The target is a YlxR domain-containing protein from Bacilli.

Target sequence: MKKRKIPMRKSVVSGEMKPKKELVRITRSKEGEVALDPTGKLPGRGAYVDLDPAEVQKAWDKKILDRVLETKLSDEFYQELLDYVTHQKARKELFGDGK

Starting antibody Fv, numbered sequentially along each chain: VH: EVQLVESGGGLVQPGGSLRLSCATSGYTFSDYEIHWMRQAPGKGLEWVAGIIVEDGKISHNQRFMDRFTISVDKSTSTAYMQMNSLRAEDTAVYYCARTGDGDSDDTGGNFVVWGQGTLVTVSS VL: DIQMTQSPSSLSASVGDRVTITCRASQDIKKFLNWYQQKPGKAPKLLIYYARYLDSGVPSRFSGSGSGTDYTLTISSLQPEDFATYYCQQEDIVSSTFGQGTKVEIK

Predicted starting complex, target first:
Amino acid sequence: MKKRKIPMRKSVVSGEMKPKKELVRITRSKEGEVALDPTGKLPGRGAYVDLDPAEVQKAWDKKILDRVLETKLSDEFYQELLDYVTHQKARKELFGDGK
Amino acid sequence: EVQLVESGGGLVQPGGSLRLSCATSGYTFSDYEIHWMRQAPGKGLEWVAGIIVEDGKISHNQRFMDRFTISVDKSTSTAYMQMNSLRAEDTAVYYCARTGDGDSDDTGGNFVVWGQGTLVTVSS
Amino acid sequence: DIQMTQSPSSLSASVGDRVTITCRASQDIKKFLNWYQQKPGKAPKLLIYYARYLDSGVPSRFSGSGSGTDYTLTISSLQPEDFATYYCQQEDIVSSTFGQGTKVEIK
């Protein structure tokens, strides 16, 4: 049996170590631009959040990403992140069911 | 290097059947989705179906779901599309594509890595 | 069923021109919209995902924008290698739809 090491990252919201595929990365570039980075390929300082709308809402309510990335994130960005995570969670649960 | 290679295309008569293969390499097959698209000569892209390899869950374009089925074989890291009751309008290049990029990221729904395509010609 | 309509179907442009292609969805797709470039005889290549983020290695002259039902791909200064057909694609939870394509030709 071959063991495959799954990359693990810490959620800045839950504090739990999770496989990267259960998280979404948010980056701040050297120029200060904040971006959703679902592929993990963007350069810059990164933070991982759970692919869970409740955890994203908690991050928004407490401005967790602002502290972690050391910059102010707009409500528009938090809404974008919430929409993204909601969609991705729905895909994992409903793909094949809705036709 | 991540690679997808389609095969199994060719000339077939109307009403016939054909099975396409998508051989994958260079990544962990179960971590990503595989989708099939087609492109008729001189026409645009059309999504046919997709499968979440880990779960085996499949979504279809309703236009094709009675004639085309997709599957995977995890042991050979290969996806398949079985096409039945073929018609002239099914003449197209058929592509497989993998979703997602980076280390096991599940971005789902965007098609990052494509094969080069396999031509299916349905002609009497 | 979500329909995607691209405008224009084709355009002619010169190297250095600013090119704008639009894509309209039949309903709100909440920025789940991707852009692809395709050259003759080749598979499509992802350019932009989630309306505005460039895929790795895509030149910065490409940009995406939009929300709701209206989305735009812009090439700020067209280069010789950019003559191609461009497709938008929406990614619904359980389905996917492409626009009909926009062919960008040399003037």

All structures and effects described here come from a model, and none has been checked by experiment.

VH I58T + VH D105S is predicted to strengthen binding. VH I58 only grazes the target's F95 and G96, whereas threonine forms a backbone-to-backbone hydrogen bond with G96. In CDR-H3, VH D105 has little contact, while serine hydrogen-bonds to the backbone of target L23. A small, neutral side chain may fit here more easily than a carboxylate, though neither substitution is tested alone. VH S104 also gains a bond to the target's P38 backbone, and bonds to Q88 and H87 are lost. This becomes the working design.

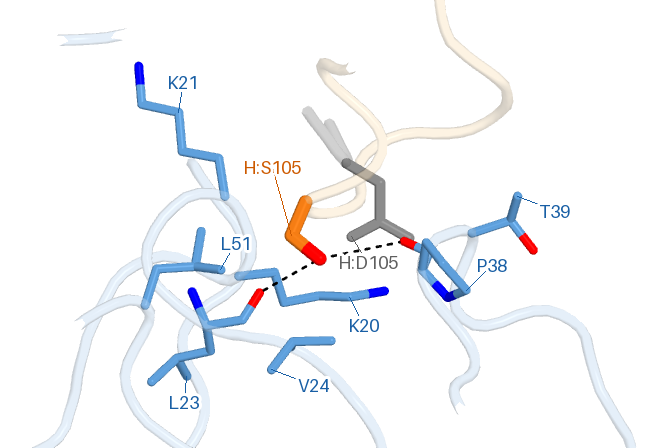
VH D105S near target K21, L23, P38 and T39, with the old side chain in gray, the new one in orange and target residues in blue. Throughout, dashed lines are the polar contacts of just the one model drawn; some don't hold up in repeat predictions, and the text doesn't count them.

With VH E54D + VL Y50W, the Fv is less likely to bind, by the model. VH E54 forms a salt bridge with target K21 that aspartate, one carbon shorter, does not maintain. VL Y50 in CDR-L2 lies against the target's L36, E80 and Y84 and hydrogen-bonds to the E80 backbone. Tryptophan, bulkier and without the hydroxyl, contacts only P38 and Y84. Either loss could be responsible, and neither substitution is kept.

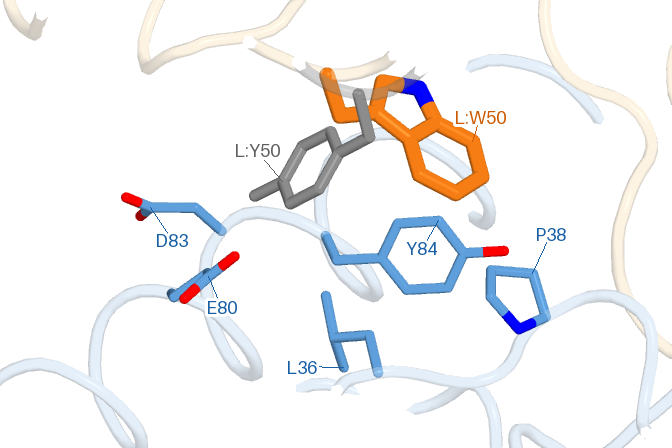
VL Y50W among target L36, P38, E80 and Y84.

VH D103Y leaves predicted binding about the same. The aspartate's salt bridge with target K20 gives way to a glancing contact between tyrosine and T39. VL K30 and VL Y49 gain contacts, while VL Y50 and VL R52 lose polar links to target E80. These changes may offset one another, and the working design keeps aspartate.

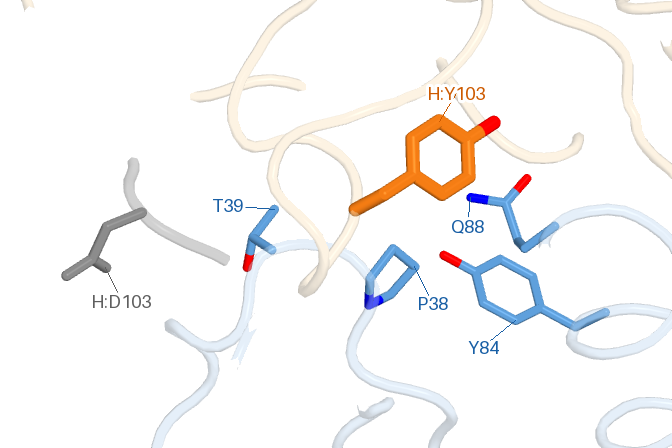
VH D103Y near target P38, T39, Y84 and Q88, with the old binder overlaid on the new pose.

For VH D106N + VL K31F, the model predicts stronger binding. VH D106 only skims the target's P38 and Y84. Asparagine sits against K21 and L51, hydrogen-bonds to Q88 and bonds to Y84 through its own backbone. A neutral amide can both donate and accept hydrogen bonds, and is probably easier to bury than a charge. In CDR-L1, VL F31 trades the lysine's salt bridge with target E80 for ring contact with E80, D83 and Y84, while VL K30 now pairs with D83. Although VL Y50 loses its hold on E80, the pair improves the working design and is carried forward.

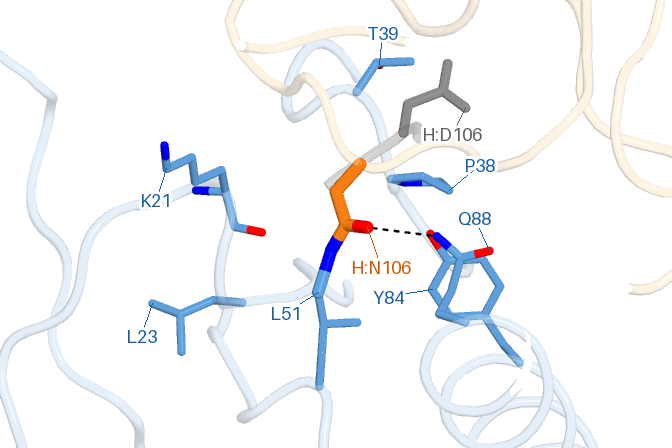
VH D106N among target K21, L23, L51, Y84 and Q88.

VH I52Y + VH S105E is predicted to weaken binding. Both isoleucine and tyrosine at VH 52 rest against target F95, so the larger ring finds no new partner. VH S105 by now only brushes target K21, and glutamate merely brushes K20, forming no salt bridge. The contacts do not explain the decline, although an acid at VH 105 was also present before the earlier improvement with serine. Both substitutions are dropped.

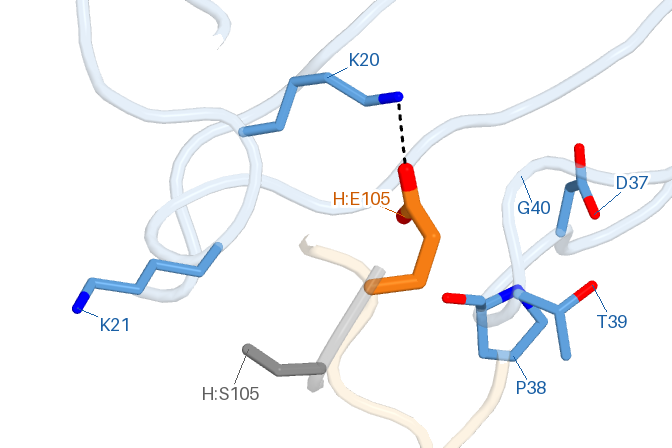
VH S105E near target K20, K21, P38 and T39.

VH S104G makes no appreciable difference to predicted binding. The serine is now only lightly in touch with target P38, and glycine is just as marginal against K21. Neighboring VH S105 gains contact with target T39, including a hydrogen bond to its backbone. The side chain at VH 104 seems to contribute little, and serine stays.

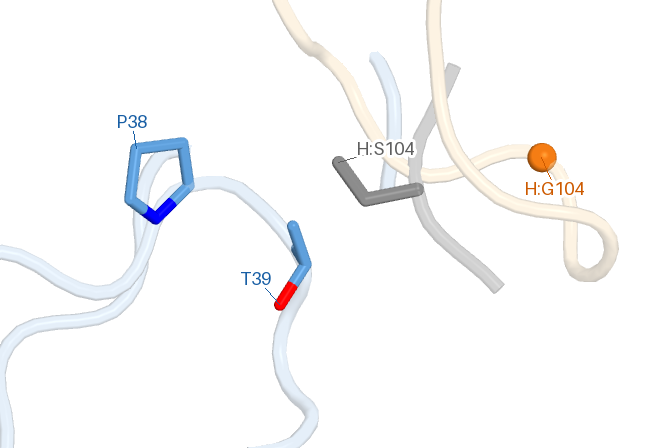
VH S104G beside target P38 and T39.

With VH D103V, the Fv is about as likely to bind, by the model. Valine gives up the salt bridge with target K20 and only grazes K20 and T39, while VH D101 loses contact with T39. Since tyrosine is also tolerated here, the bridge appears dispensable, as exposed ion pairs often are. The working design is unchanged.

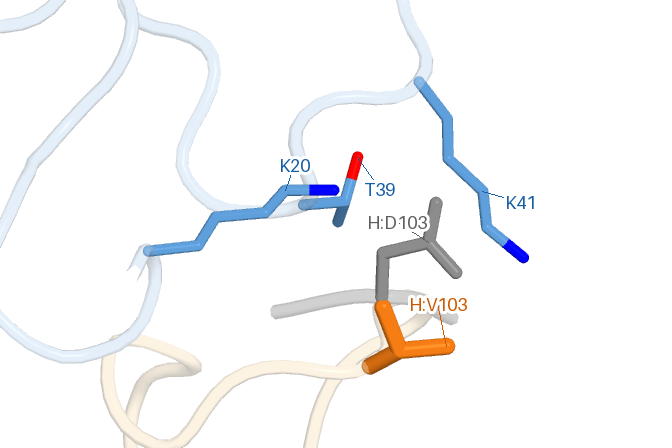
VH D103V near target K20, T39 and K41.

The substitution VL Y53M is predicted to strengthen binding. The CDR-L2 tyrosine lies against the target's A35 and L36 and hydrogen-bonds to E80 and the L36 backbone. Flexible, nonpolar methionine instead contacts L42. Around it, VL Y49 gains a hydrogen bond to target T39 and VL Y50 gains one to E80, while VL F31 and VL E91 lose contacts. The benefit may come from this local rearrangement more than from methionine's own contact. VL M53 joins the working design.

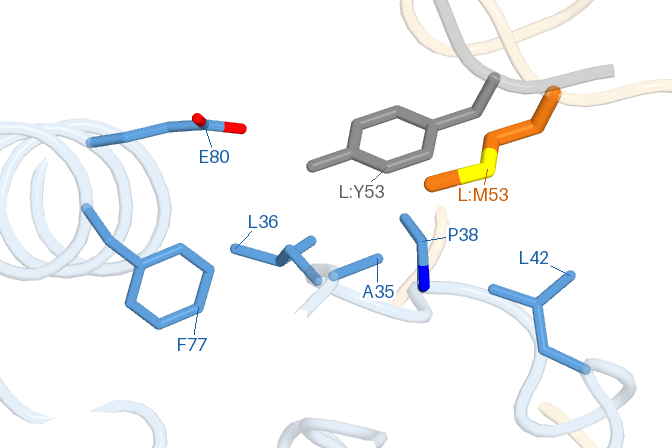
VL Y53M among target A35, L36, L42 and E80.

VH G102S + VH T107L + VL E91I + VL I93V makes binding more likely, by the model. VH S102 adds only a faint contact with target K21 where glycine had none. VH L107 keeps the threonine's contact with P38, extends it to Y84 and bonds to Q88 through its backbone, so a larger nonpolar side chain plausibly suits this ring-lined patch.

In CDR-L3, VL E91 hardly meets target H87, whereas isoleucine bonds to it through the backbone. VL V93 retains the isoleucine's contacts with H87, A90, R91 and L94 and adds a backbone hydrogen bond to R91. These backbone bonds suggest better seating of the loops along the target helix. Elsewhere, VH D103 pairs with target R4 and VH D101 loses K41. All four substitutions are carried forward, with no way to credit one alone.

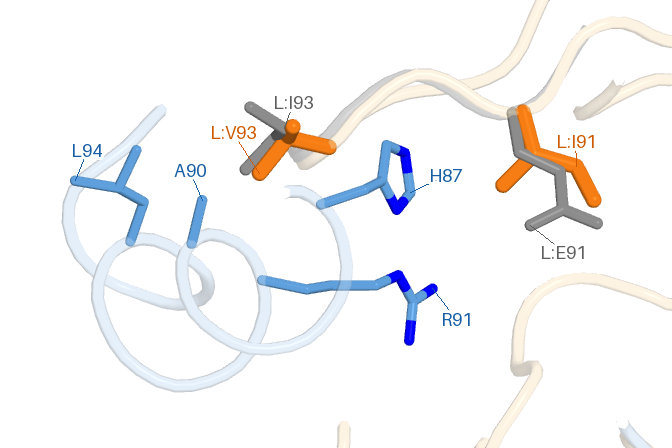
VL I93V and VL E91I beside target H87, A90, R91 and L94.

VH Y32L has little effect on predicted binding. Neither side chain at this CDR-H1 position stays in contact with the target. VH D103 exchanges its salt bridge with target R4 for contact with P7, and VH N106 gains a backbone bond to P38, apparently to no net advantage. Tyrosine is retained.

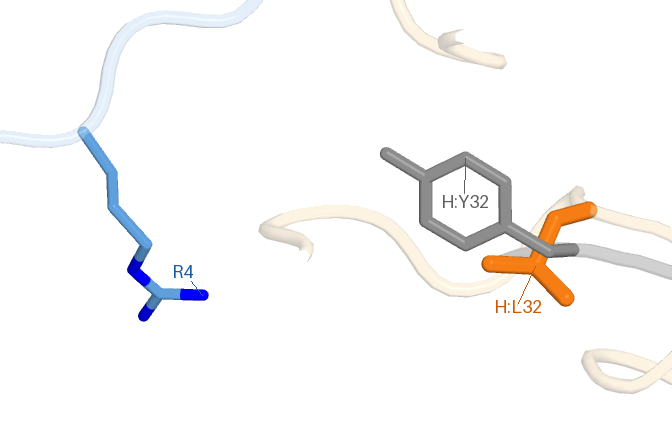
VH Y32L with target R4.

VH S105N + VH N106E + VL F32L + VL Y50S is predicted to weaken binding sharply. The model cannot place this variant reliably, so only the original contacts can be read. VH S105 touches target T39, and VH N106 lies against L51 while hydrogen-bonding to L23, Y84 and Q88. VL F32 rests on the target's Y84 and H87, and VL Y50 covers L36, P38 and Y84 and bonds to E80. Returning an acid to VH 106 and removing both rings probably disrupts the surface around Y84, though the individual costs are unknown. The working design stands.

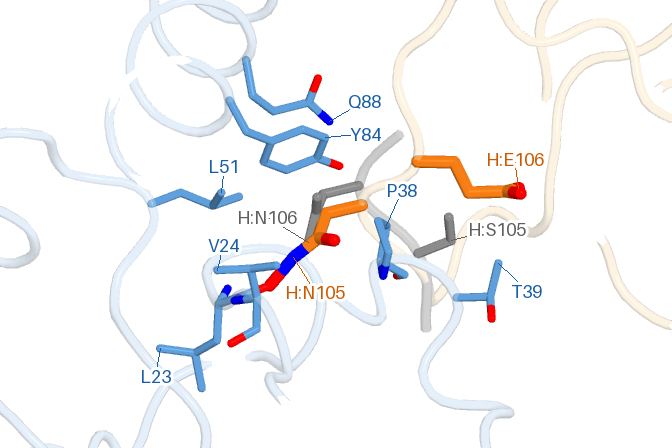
VH S105N and VH N106E near target L23, T39, L51, Y84 and Q88.

With VH E33Q + VL F32S + VL Y50R + VL I91Y, the Fv is far less likely to bind, by the model. Again, no trustworthy complex emerges. Glutamine removes the charge with which VH E33 pairs with target R91. Serine and arginine replace the VL rings flanking target Y84, and tyrosine adds bulk where VL I91 bonds to H87. Both steep declines involve VL F32 and VL Y50, which suggests that these rings matter without isolating either. None of these substitutions is adopted.

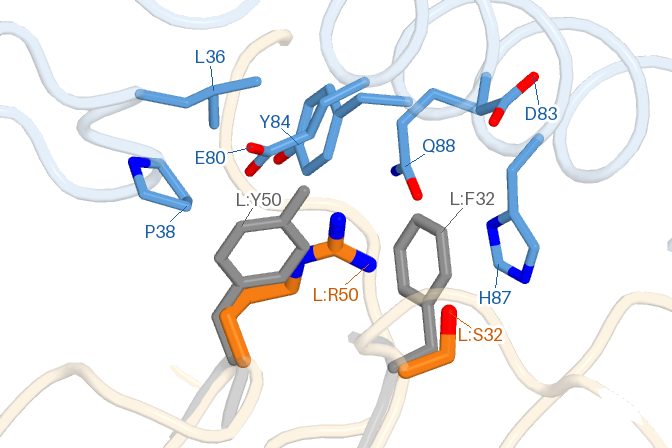
VL Y50R and VL F32S near target L36, P38, E80, Y84 and H87, with the variant overlaid on the earlier design's pose.

For VH G108W + VL Y49S, predicted binding is essentially unchanged. Tryptophan lies against target R91, which glycine hardly reaches. In the framework, serine gives up the hydrogen bond and close contact that VL Y49 makes with target T39, although VL M53 now touches that residue. VH D103, VH S105 and VL V93 also lose interactions. A gain at R91 may be balanced by these losses, and the pair is not kept.

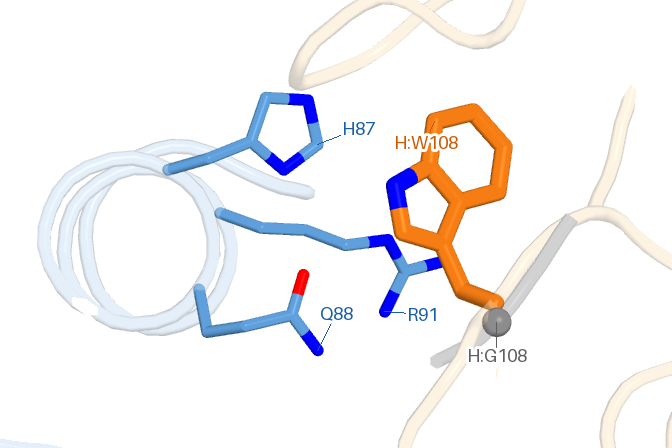
VH G108W beside target H87, Q88 and R91.

The reversion VL M53Y leaves the Fv about as likely to bind, by the model. Tyrosine keeps the methionine's contact with target L42, adds P38 and bonds to the L36 backbone, while VH E54 pairs with K21. Methionine's earlier advantage therefore seems to depend on its surroundings, perhaps because tyrosine now reaches L42 too. The working design keeps methionine.

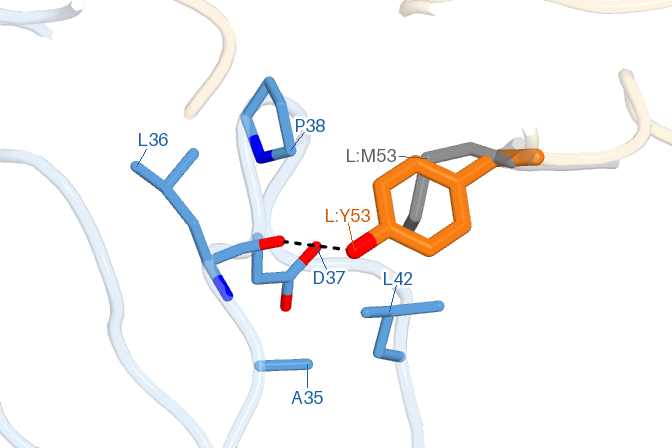
VL M53Y among target L36, P38 and L42.

VL R52K neither strengthens nor weakens predicted binding appreciably. The CDR-L2 arginine forms a salt bridge with target E80, while lysine, despite its matching charge, makes no lasting contact. This bridge appears to add little, and arginine stays.

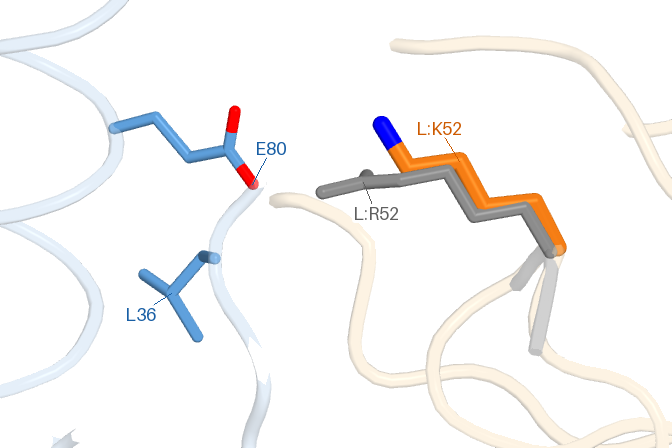
VL R52K near target L36 and E80.

With VH D31S + VH S102D, predicted binding holds roughly steady. VH D31 pairs with target R4, whereas serine bonds to K21 through its backbone. VH D102 replaces a slight contact with K21 by a salt bridge to target K41, which VH D101 also engages. Moving charge between these basic partners seems to be an even trade, so neither substitution is retained.

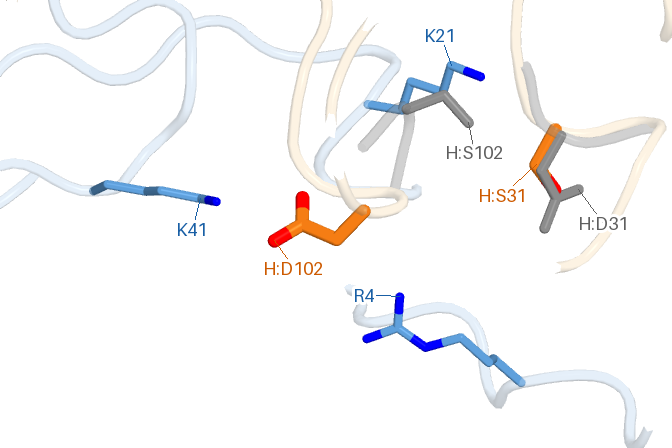
VH S102D and VH D31S near target R4, K21 and K41, with the old binder overlaid on the new pose.

The best design carries VH I58T + G102S + D105S + D106N + T107L and VL K31F + Y53M + E91I + I93V. It is predicted to bind far more strongly than the starting Fv, and its interface is modelled with confidence.

Final sequence: VH: EVQLVESGGGLVQPGGSLRLSCATSGYTFSDYEIHWMRQAPGKGLEWVAGIIVEDGKTSHNQRFMDRFTISVDKSTSTAYMQMNSLRAEDTAVYYCARTGDSDSSNLGGNFVVWGQGTLVTVSS VL: DIQMTQSPSSLSASVGDRVTITCRASQDIKFFLNWYQQKPGKAPKLLIYYARMLDSGVPSRFSGSGSGTDYTLTISSLQPEDFATYYCQQIDVVSSTFGQGTKVEIK

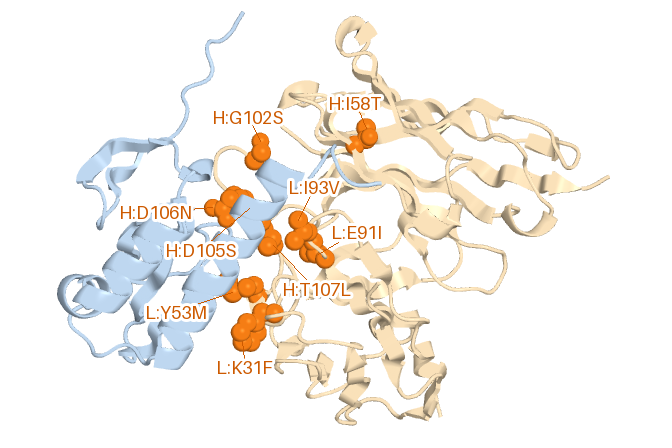
The final complex, with the target in pale blue, the binder in pale orange and side chains that differ from the start as orange spheres.

The predictions favor a binder that covers the target helix from E80 to L94 and the nearby L36, P38 and T39. Aromatic rings at VL 32 and VL 50 flank target Y84, with phenylalanine at VL 31 against E80 and leucine at VH 107 against P38 and Y84. In CDR-H3, the favored designs have a small neutral residue at VH 105 and a hydrogen-bonding amide at VH 106. Branched nonpolar residues at VL 91 and VL 93 sit by target H87 and R91, with VH E33 supplying the countercharge to R91. VH H35, I52, K57 and S59 surround target F95, and the VH T58 backbone bonds to G96. Either methionine or tyrosine at VL 53 can cover target L42.

The predictions argue against acids at VH 105 or VH 106 and against replacing VL F32 or VL Y50, even with tryptophan at the latter, although all this evidence comes from combined substitutions. The salt bridges made by VH 31, VH 103 and VL 52 appear replaceable, so the model favors preserving the close fit around target Y84 over adding charges at the edge.